A binder for this site on a NurA domain-containing protein from Thermoproteota has to deal with a mixed surface. Lysines, arginines and a few acids surround nonpolar patches, and neighbouring loops expose backbone groups, so covering the greasy parts risks stranding polar atoms without partners. Every structure and outcome described here was computed, and none was measured.

The target sequence: MLTRPPRIKVLEALGSIADGRIREVEPNVAVVTSSTGERQYLVYVDPEKGVAYSDDNGTKYRGYVGYPIIALLMLKGYLPFDKRIADALAGIPWKRLNEKFKRYAIVEKIVKREAAKKGVKPSEIDSYVRIVMNRLSELRLRYVEPPRSLRS

The starting 70-residue minibinder: QPLFPPVDLLGMTKAERKAWSKSREPAVDAYLEAVAREARRLGEDAGGDDDDAFSDESDPEEAERRARRQ

Structure prediction before any mutation:
């Protein structure tokens, strides 16, 4: 069973959509390009079967629902998507922030200040993330590899 | 306006994405320095040595090693 992600991963998912870094390529399958463009992830979700897959580090090595899975679930309508918040998070250098500051609490404060410059209050982000996290927990997703026909 | 204007990374080859990422490094470095100065002014970078931010995007072998840490 995939576990609850860190809060910031919901914001990273919004950022990936606002950046145009995710593309649906088949039903339930997407490709996600990382914030630096250096990696691409294959993403598969099937909430009706309670399964998901992504080869991002968080999903693979920490076993939580990584941001590529969250992003595809938003695109498919299983999680709420807020375009105004997403647009305020466009262009954020997620990899560089996470690696430089090393603490989610600090990165979240930085990102909230960037969003506030675009008119999105920190409390709006808190409320949205809470709703997304609650909906995500209801999906009860297991980590499975996609069918072999989708991996080629 | 976005913090850094997005580009169509999905339409690029791997080599093109790498070149793009390298070309914007100076601007990103300058941004991170400015944000670090602001964090120091606000007292935010005085936190402990606990390192919990996990990059979904870093090198997979490094990420695997960090995930095994307690």
């Amino acid at each position: 069973m995939l576990t609850r992600p860190p809060r910031i991963k919901v914001l990273e998912a919004l950022g990936s959509i606002a950046d145009g870094r995710i593309r649906e390529v088949e039903p339930n399958v997407a490709v996600v390009t990382s914030s630096t463009g250096e990696r691409q992830y294959l993403v598969y979700v099937d909430p009706e079967k309670g399964v998901a897959y992504s080869d991002d580090n968080g999903t693979k090595y920490r076993g939580y629902v990584g941001y590529p899975i969250i992003a595809l679930l938003m695109l498919k309508g299983y999680l709420p998507f807020d375009k105004r918040i997403a647009d305020a998070l466009a262009g954020i250098p997620w990899k560089r922030l996470n690696e430089k500051f090393k603490r989610y609490a600090i990165v979240e404060k930085i990102v909230k200040r960037e969003a506030a410059k675009k008119g999105v209050k920190p409390s709006e982000i808190d409320s949205y993330v809470r709703i997304v996290m609650n909906r995500l927990s209801e999906l009860r997703l297991r980590y499975v590899e996609p069918p072999r026909s989708l991996r080629s | 306006q976005p913090l850094f204007p997005p580009v169509d990374l999905l339409g690029m080859t791997k080599a093109e994405r790498k070149a793009w990422s390298k070309s914007r490094e100076p601007a990103v470095d300058a941004y991170l320095e400015a944000v670090a100065r602001e964090a120091r002014r606000l007292g935010e970078d005085a936190g402990g040595d606990d390192d919990d931010a996990f990059s979904d995007e870093s090198d997979p072998e490094e990420a695997e090693r960090r995930a095994r840490r307690q």

Each trial was compared with the best design up to that point, called the reference.

Trial 1 was E25A, in the binder's first helix, where Glu25 only grazed target Arg96. With this substitution, the binder was predicted to hold the target about as firmly, and the reference stayed. Alanine grazed the same arginine, so the acid had probably contributed little.

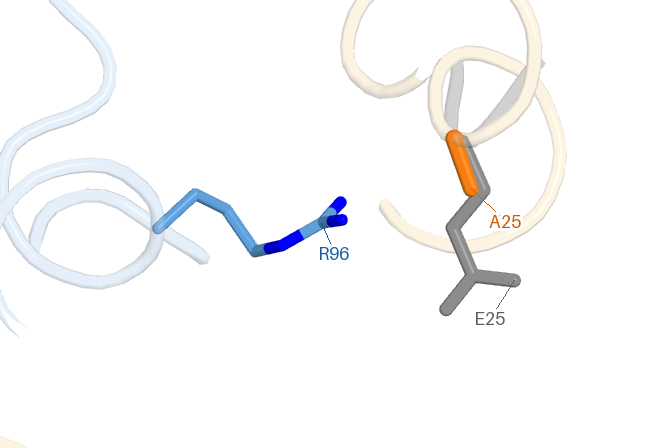
E25A beside target Arg96, with the old side chain in gray, the new one in orange and target residues in blue. Throughout, dashed lines are the polar contacts of just the one model drawn; a bond that most other predictions lack is treated as absent in the text.

Trial 2 combined D52P and F54M in the binder's long acidic loop. Asp52 had hydrogen bonded to target Lys102 and Tyr104, while Phe54 lay against target Asn57, Gly58 and Arg62. According to the model, the pair likely had little effect on binding, and it was not kept. Pro52 lost those bonds, Met54 touched target Arg62 and Tyr64, and binder Glu38 and Asp50 gained salt bridges to target Arg113 and Arg103. Gains and losses may have cancelled.

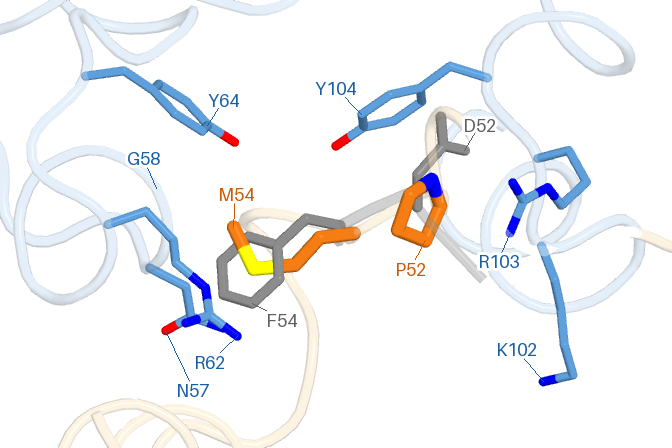
D52P and F54M with target Asn57, Gly58, Arg62, Tyr64, Lys102, Arg103 and Tyr104.

Trial 3 made A53S in the same loop, where Ala53 rested on target Lys102, Arg103 and Tyr104. The predicted effect on binding was neutral, leaving the reference in place. Serine added hydrogen bonds to the backbone of target Asn98 and Lys102, but binder Asp52 lost part of its hold on Tyr104, which suggested an even trade.

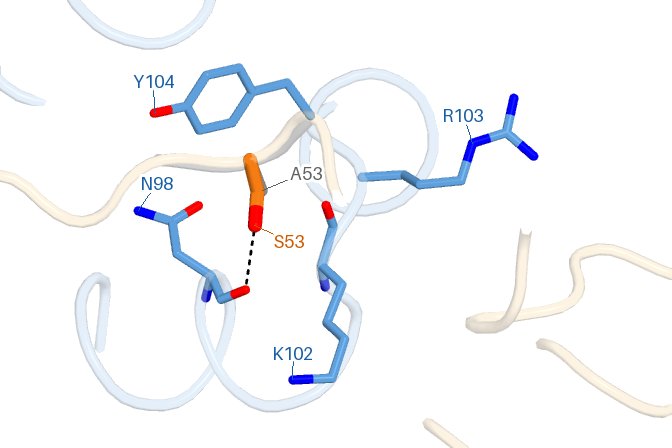
A53S with target Asn98, Lys102, Arg103 and Tyr104.

Trial 4 was Y31H in the first helix. Binder Tyr31 sat against target Pro93 and Glu114 and hydrogen bonded to the latter. As modelled, this substitution impaired binding severely, and it was dropped. Histidine still touched Pro93 but not Glu114, and the binder's N-terminal segment lost contacts with target Asp19, Glu114 and Lys118. The shorter side chain probably could not span the distance that the phenol had covered.

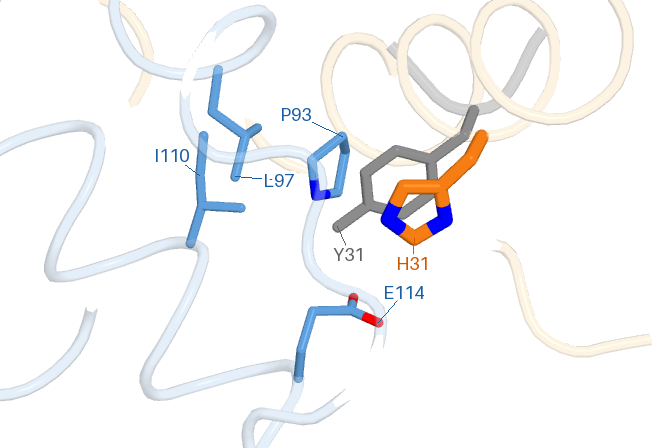
Y31H with target Pro93, Leu97, Ile110 and Glu114.

Trial 5 made R17K in the same helix. Binder Arg17 hydrogen bonded to the backbone of target Gly37 and leaned on Gly37 and Gln40. With lysine, the binder was predicted to bind less tightly, so arginine stayed. Lys17 touched target Thr33 and Gly37 without forming the hydrogen bond. Since the charge was unchanged, the reach and geometry of the guanidinium were likely what counted.

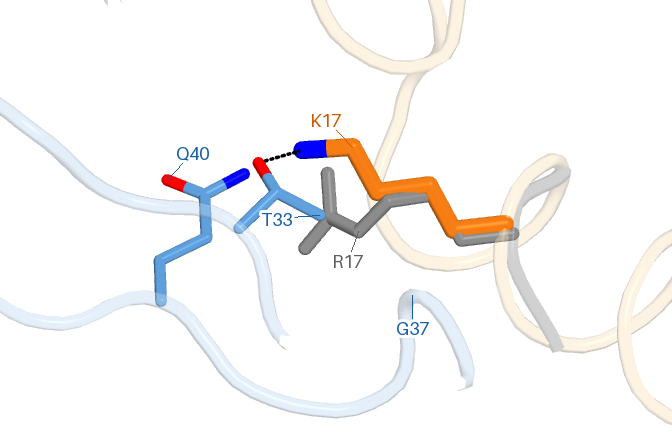
R17K with target Thr33, Gly37 and Gln40.

Trial 6 paired L3Y with F4T in the binder's N-terminal segment, where Leu3 contacted target Ile92 and Glu114 and Phe4 covered target Pro93. The binder was predicted to hold the target less firmly, and both were discarded. Tyr3 lay on target Gly91 and Pro93, Thr4 only brushed Gly91, and the segment let go of target Ala90 and Lys118. Its fit seemed disturbed, though neither substitution could be blamed alone.

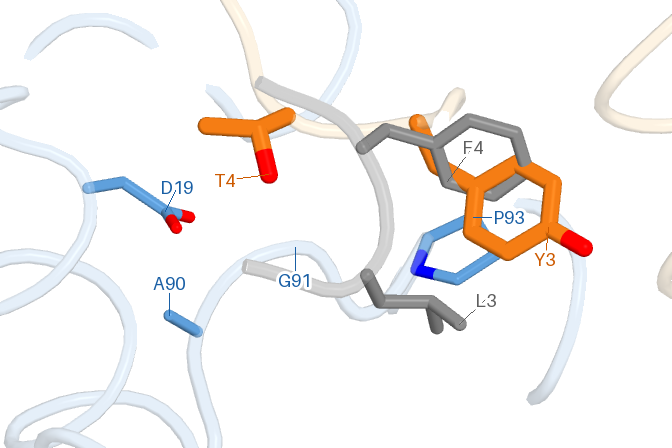
L3Y and F4T, with the old binder laid onto the new pose, near target Asp19, Ala90, Gly91 and Pro93.

Trial 7 brought L10W and D45I, in the loops on either side of the first helix. Binder Leu10 lay across target Arg21, Ile22 and Arg23, and Asp45 had no consistent partner. By the model's account, the pair likely enhanced binding, and this design became the reference. Trp10 kept leucine's contacts, reached target Val31 and hydrogen bonded to the backbone of target Gly20, while Ile45 settled against target Phe101. Binder Phe4 and Ser21 also gained hydrogen bonds to target Gly91 and Glu38. An indole offers a broad face plus an NH donor, and isoleucine suits an aromatic neighbour, so either or both could have helped.

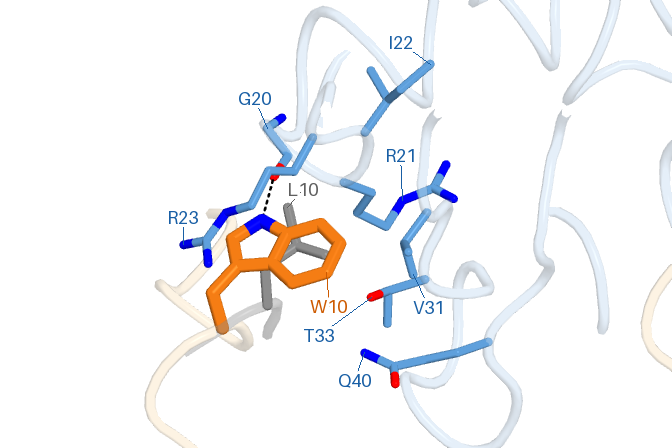
L10W with target Gly20, Arg21, Ile22, Arg23, Val31, Thr33 and Gln40.

Trial 8 was E57D in the acidic loop. Binder Glu57 touched target Ser34, Ser35, Tyr41, Tyr67 and Lys95, with hydrogen bonds to Ser35 and Tyr67. The computed effect on binding was neutral, and the reference was retained. Aspartate preserved those bonds and added one to Tyr41, so the shorter acid apparently served equally well.

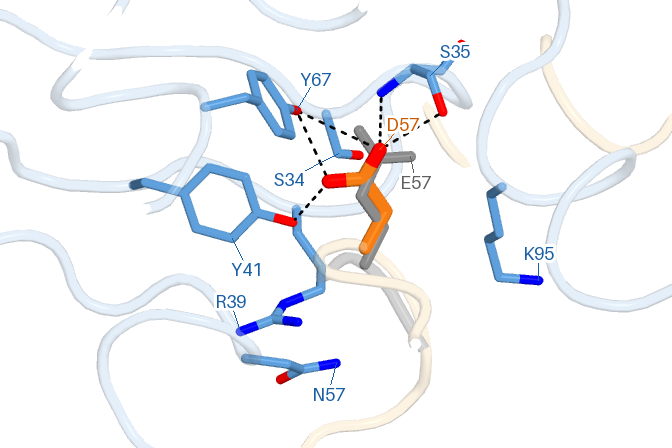
E57D with target Ser34, Ser35, Arg39, Tyr41, Asn57, Tyr67 and Lys95.

Trial 9 made L42G near the end of the first helix, where Leu42 had only slight contact with target Arg113. In the model, this impaired binding, and it was not carried forward. Glycine's contact with Arg113 was similarly slight, but the binder's N-terminus lost target Ala90 and Lys118. The local contacts did not explain the result, although glycine may have loosened the helix.

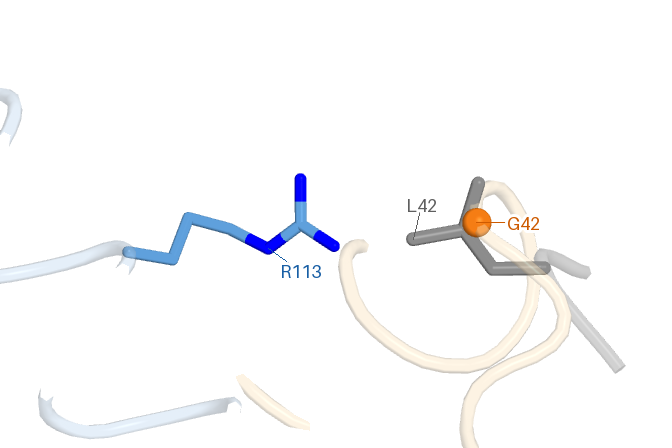
L42G beside target Arg113.

Trial 10 combined Y31I with A67V. Binder Tyr31 still bridged target Pro93 and Glu114, and Ala67, in the second helix, touched target Tyr61. With both substitutions, the binder was expected to bind less tightly, so neither was kept. Ile31 made no lasting target contact, while Val67 kept Tyr61 and added target Arg62. Given the histidine result, losing tyrosine was the likelier cause, though this trial did not isolate it.

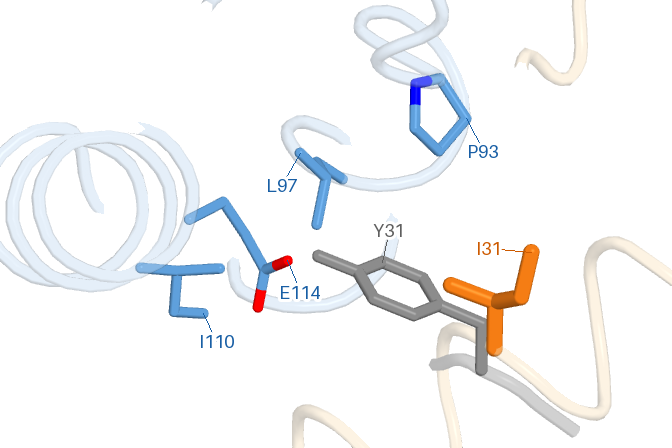
Y31I with target Pro93, Leu97, Ile110 and Glu114.

Trial 11 was Y31R alone, replacing the same binder tyrosine between target Pro93 and Glu114. The binder was predicted to hold the target far less firmly, and the reference stood. Despite its opposite charge, Arg31 hardly met Glu114, and it left Pro93 altogether. N-terminal contacts again fell away. All the variants here were consistent with a need for a rigid ring carrying a well-placed hydroxyl.

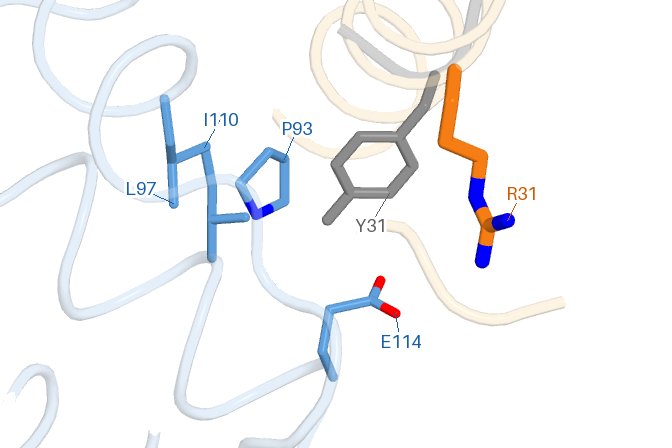
Y31R with target Pro93, Leu97, Ile110 and Glu114.

Trial 12 made A36F in the first helix, where Ala36 touched target Phe101. The model suggested that this likely made little difference to binding, and alanine stayed. Phe36 contacted target Lys100 as well as Phe101, so there seemed to be room for a ring but little reward for it.

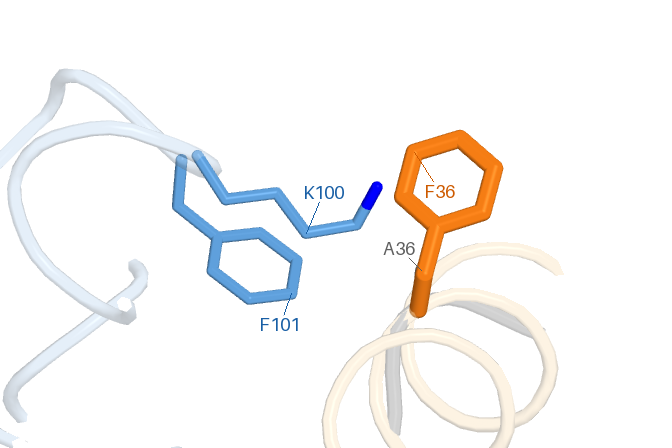
A36F with target Lys100 and Phe101.

Trial 13 was S21V, also in the first helix. Binder Ser21 hydrogen bonded to target Glu38 and the backbone of Thr36. The predicted effect was unfavorable for binding, and the substitution was dropped. Valine touched both residues but bonded to neither, and the binder's N-terminus lost target Ala90 and Lys118. This polar loop probably needed the hydroxyl.

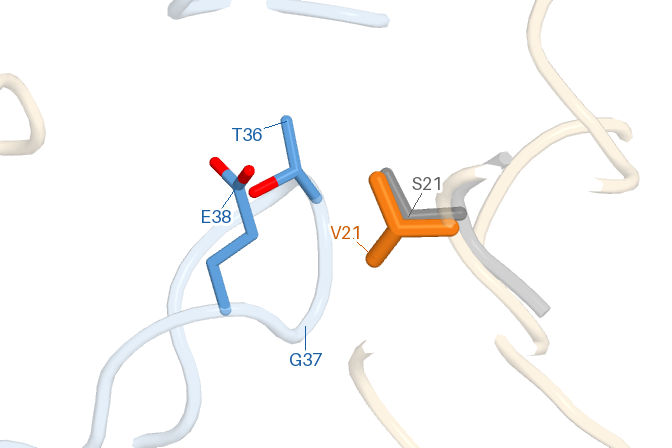
S21V with target Thr36, Gly37 and Glu38.

Trial 14 made W10D. Binder Trp10 covered target Arg21, Ile22, Arg23 and Val31 and hydrogen bonded to Gly20. As modelled, the substitution weakened binding, so tryptophan remained. Aspartate gave up all of that for a hydrogen bond to target Thr33 and formed no salt bridge with either arginine. The patch apparently favored nonpolar coverage over charge pairing.

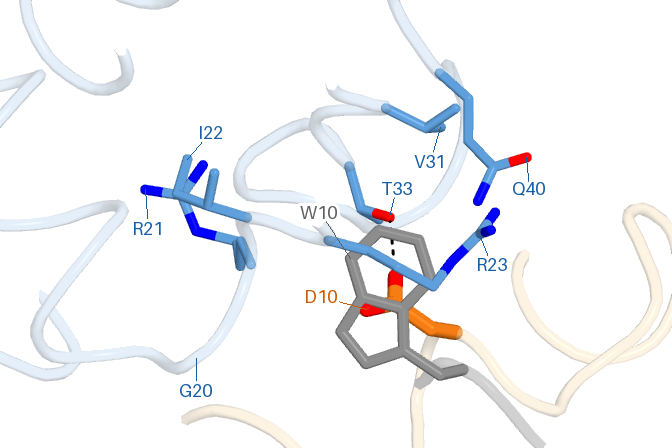
W10D with target Gly20, Arg21, Ile22, Arg23, Val31, Thr33 and Gln40.

Trial 15 was P6I in the N-terminal segment, where binder Pro6 rested against target Asp19. With isoleucine, the binder was predicted to bind more tightly, and this became the reference. Ile6 touched the same aspartate and gained no partner, so the contacts offered no explanation. Lifting proline's backbone restriction may have let the segment settle better.

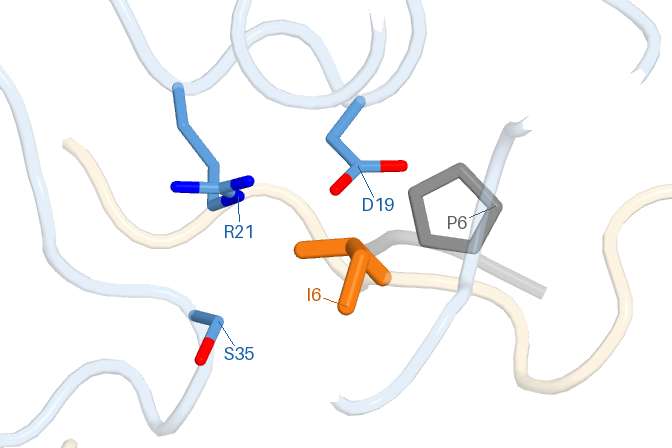
P6I with target Asp19, Arg21 and Ser35.

Trial 16 made E57L in the acidic loop. In the current reference, binder Glu57 only skimmed target Asn57. The binder was predicted to hold the target more firmly, and the substitution was kept. Leu57 had no stable target contact, and the pose shifted: binder Ala53 left target Lys102, Ser21 lay less closely against target Thr36, and Leu42 settled on target Arg113. Any benefit was probably indirect, perhaps from removing a charge that aspartate had preserved.

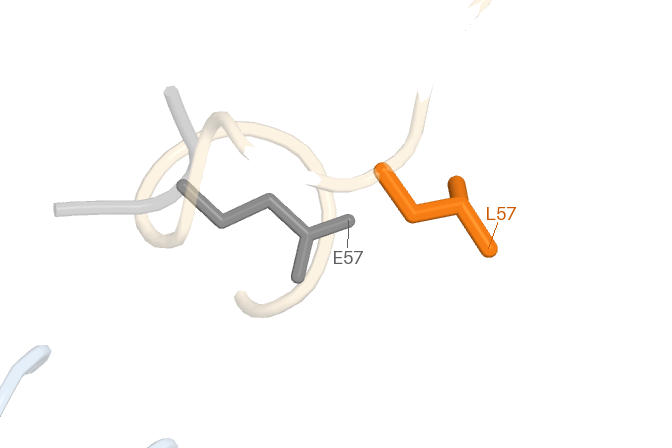
E57L with the old binder laid onto the new pose and no target residue close enough to be drawn.

The best design overall carried P6I, L10W, D45I and E57L. It was predicted to bind far better than the start, with a confidently modelled interface.

Its sequence: QPLFPIVDLWGMTKAERKAWSKSREPAVDAYLEAVAREARRLGEIAGGDDDDAFSDLSDPEEAERRARRQ

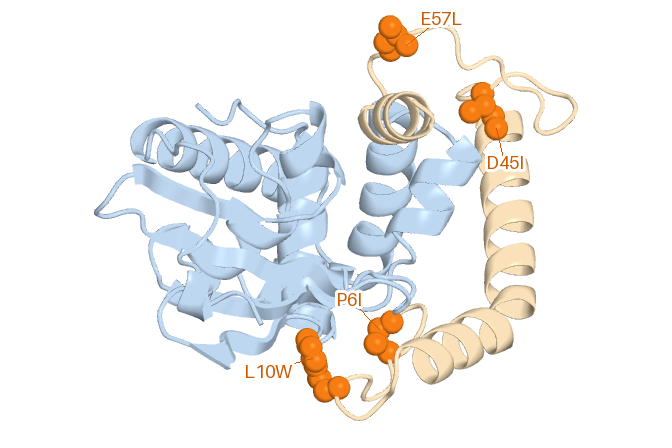
The whole final complex, with the target in pale blue, the binder in pale orange and the side chains that differ from the start as orange spheres.

Taken together, the predictions favored an interface carried by the binder's N-terminal segment, first helix and the residues just after it. The clearest preference was for binder Tyr31, with its ring on target Pro93 and its hydroxyl at Glu114. The target loop from Thr36 to Glu38 favored hydrogen-bond donors of the right reach, binder Arg17 and Ser21. The target strand around Ile22 favored a large nonpolar side chain such as binder Trp10, and binder position 6 did better with isoleucine than proline.

In the final model, binder Leu3 and Phe4 lay along target Ala90 to Pro93, while Leu32, Val35 and Ile45 covered target Leu97, Phe101, Ile106 and Ile110. Binder Asp29, Glu33 and Glu44 paired with target Arg96, Lys100 and Arg113, though these salt bridges were never tested directly.

The predictions argued against replacing binder Tyr31, swapping Leu3 and Phe4 together for tyrosine and threonine, or putting an acid at 10, lysine at 17, valine at 21 or glycine at 42. Extra bulk at 36 brought no predicted gain, and neither did new polar contacts in the acidic loop. That loop, where leucine was favored at binder position 57, ended up outside the modelled interface along with the second helix.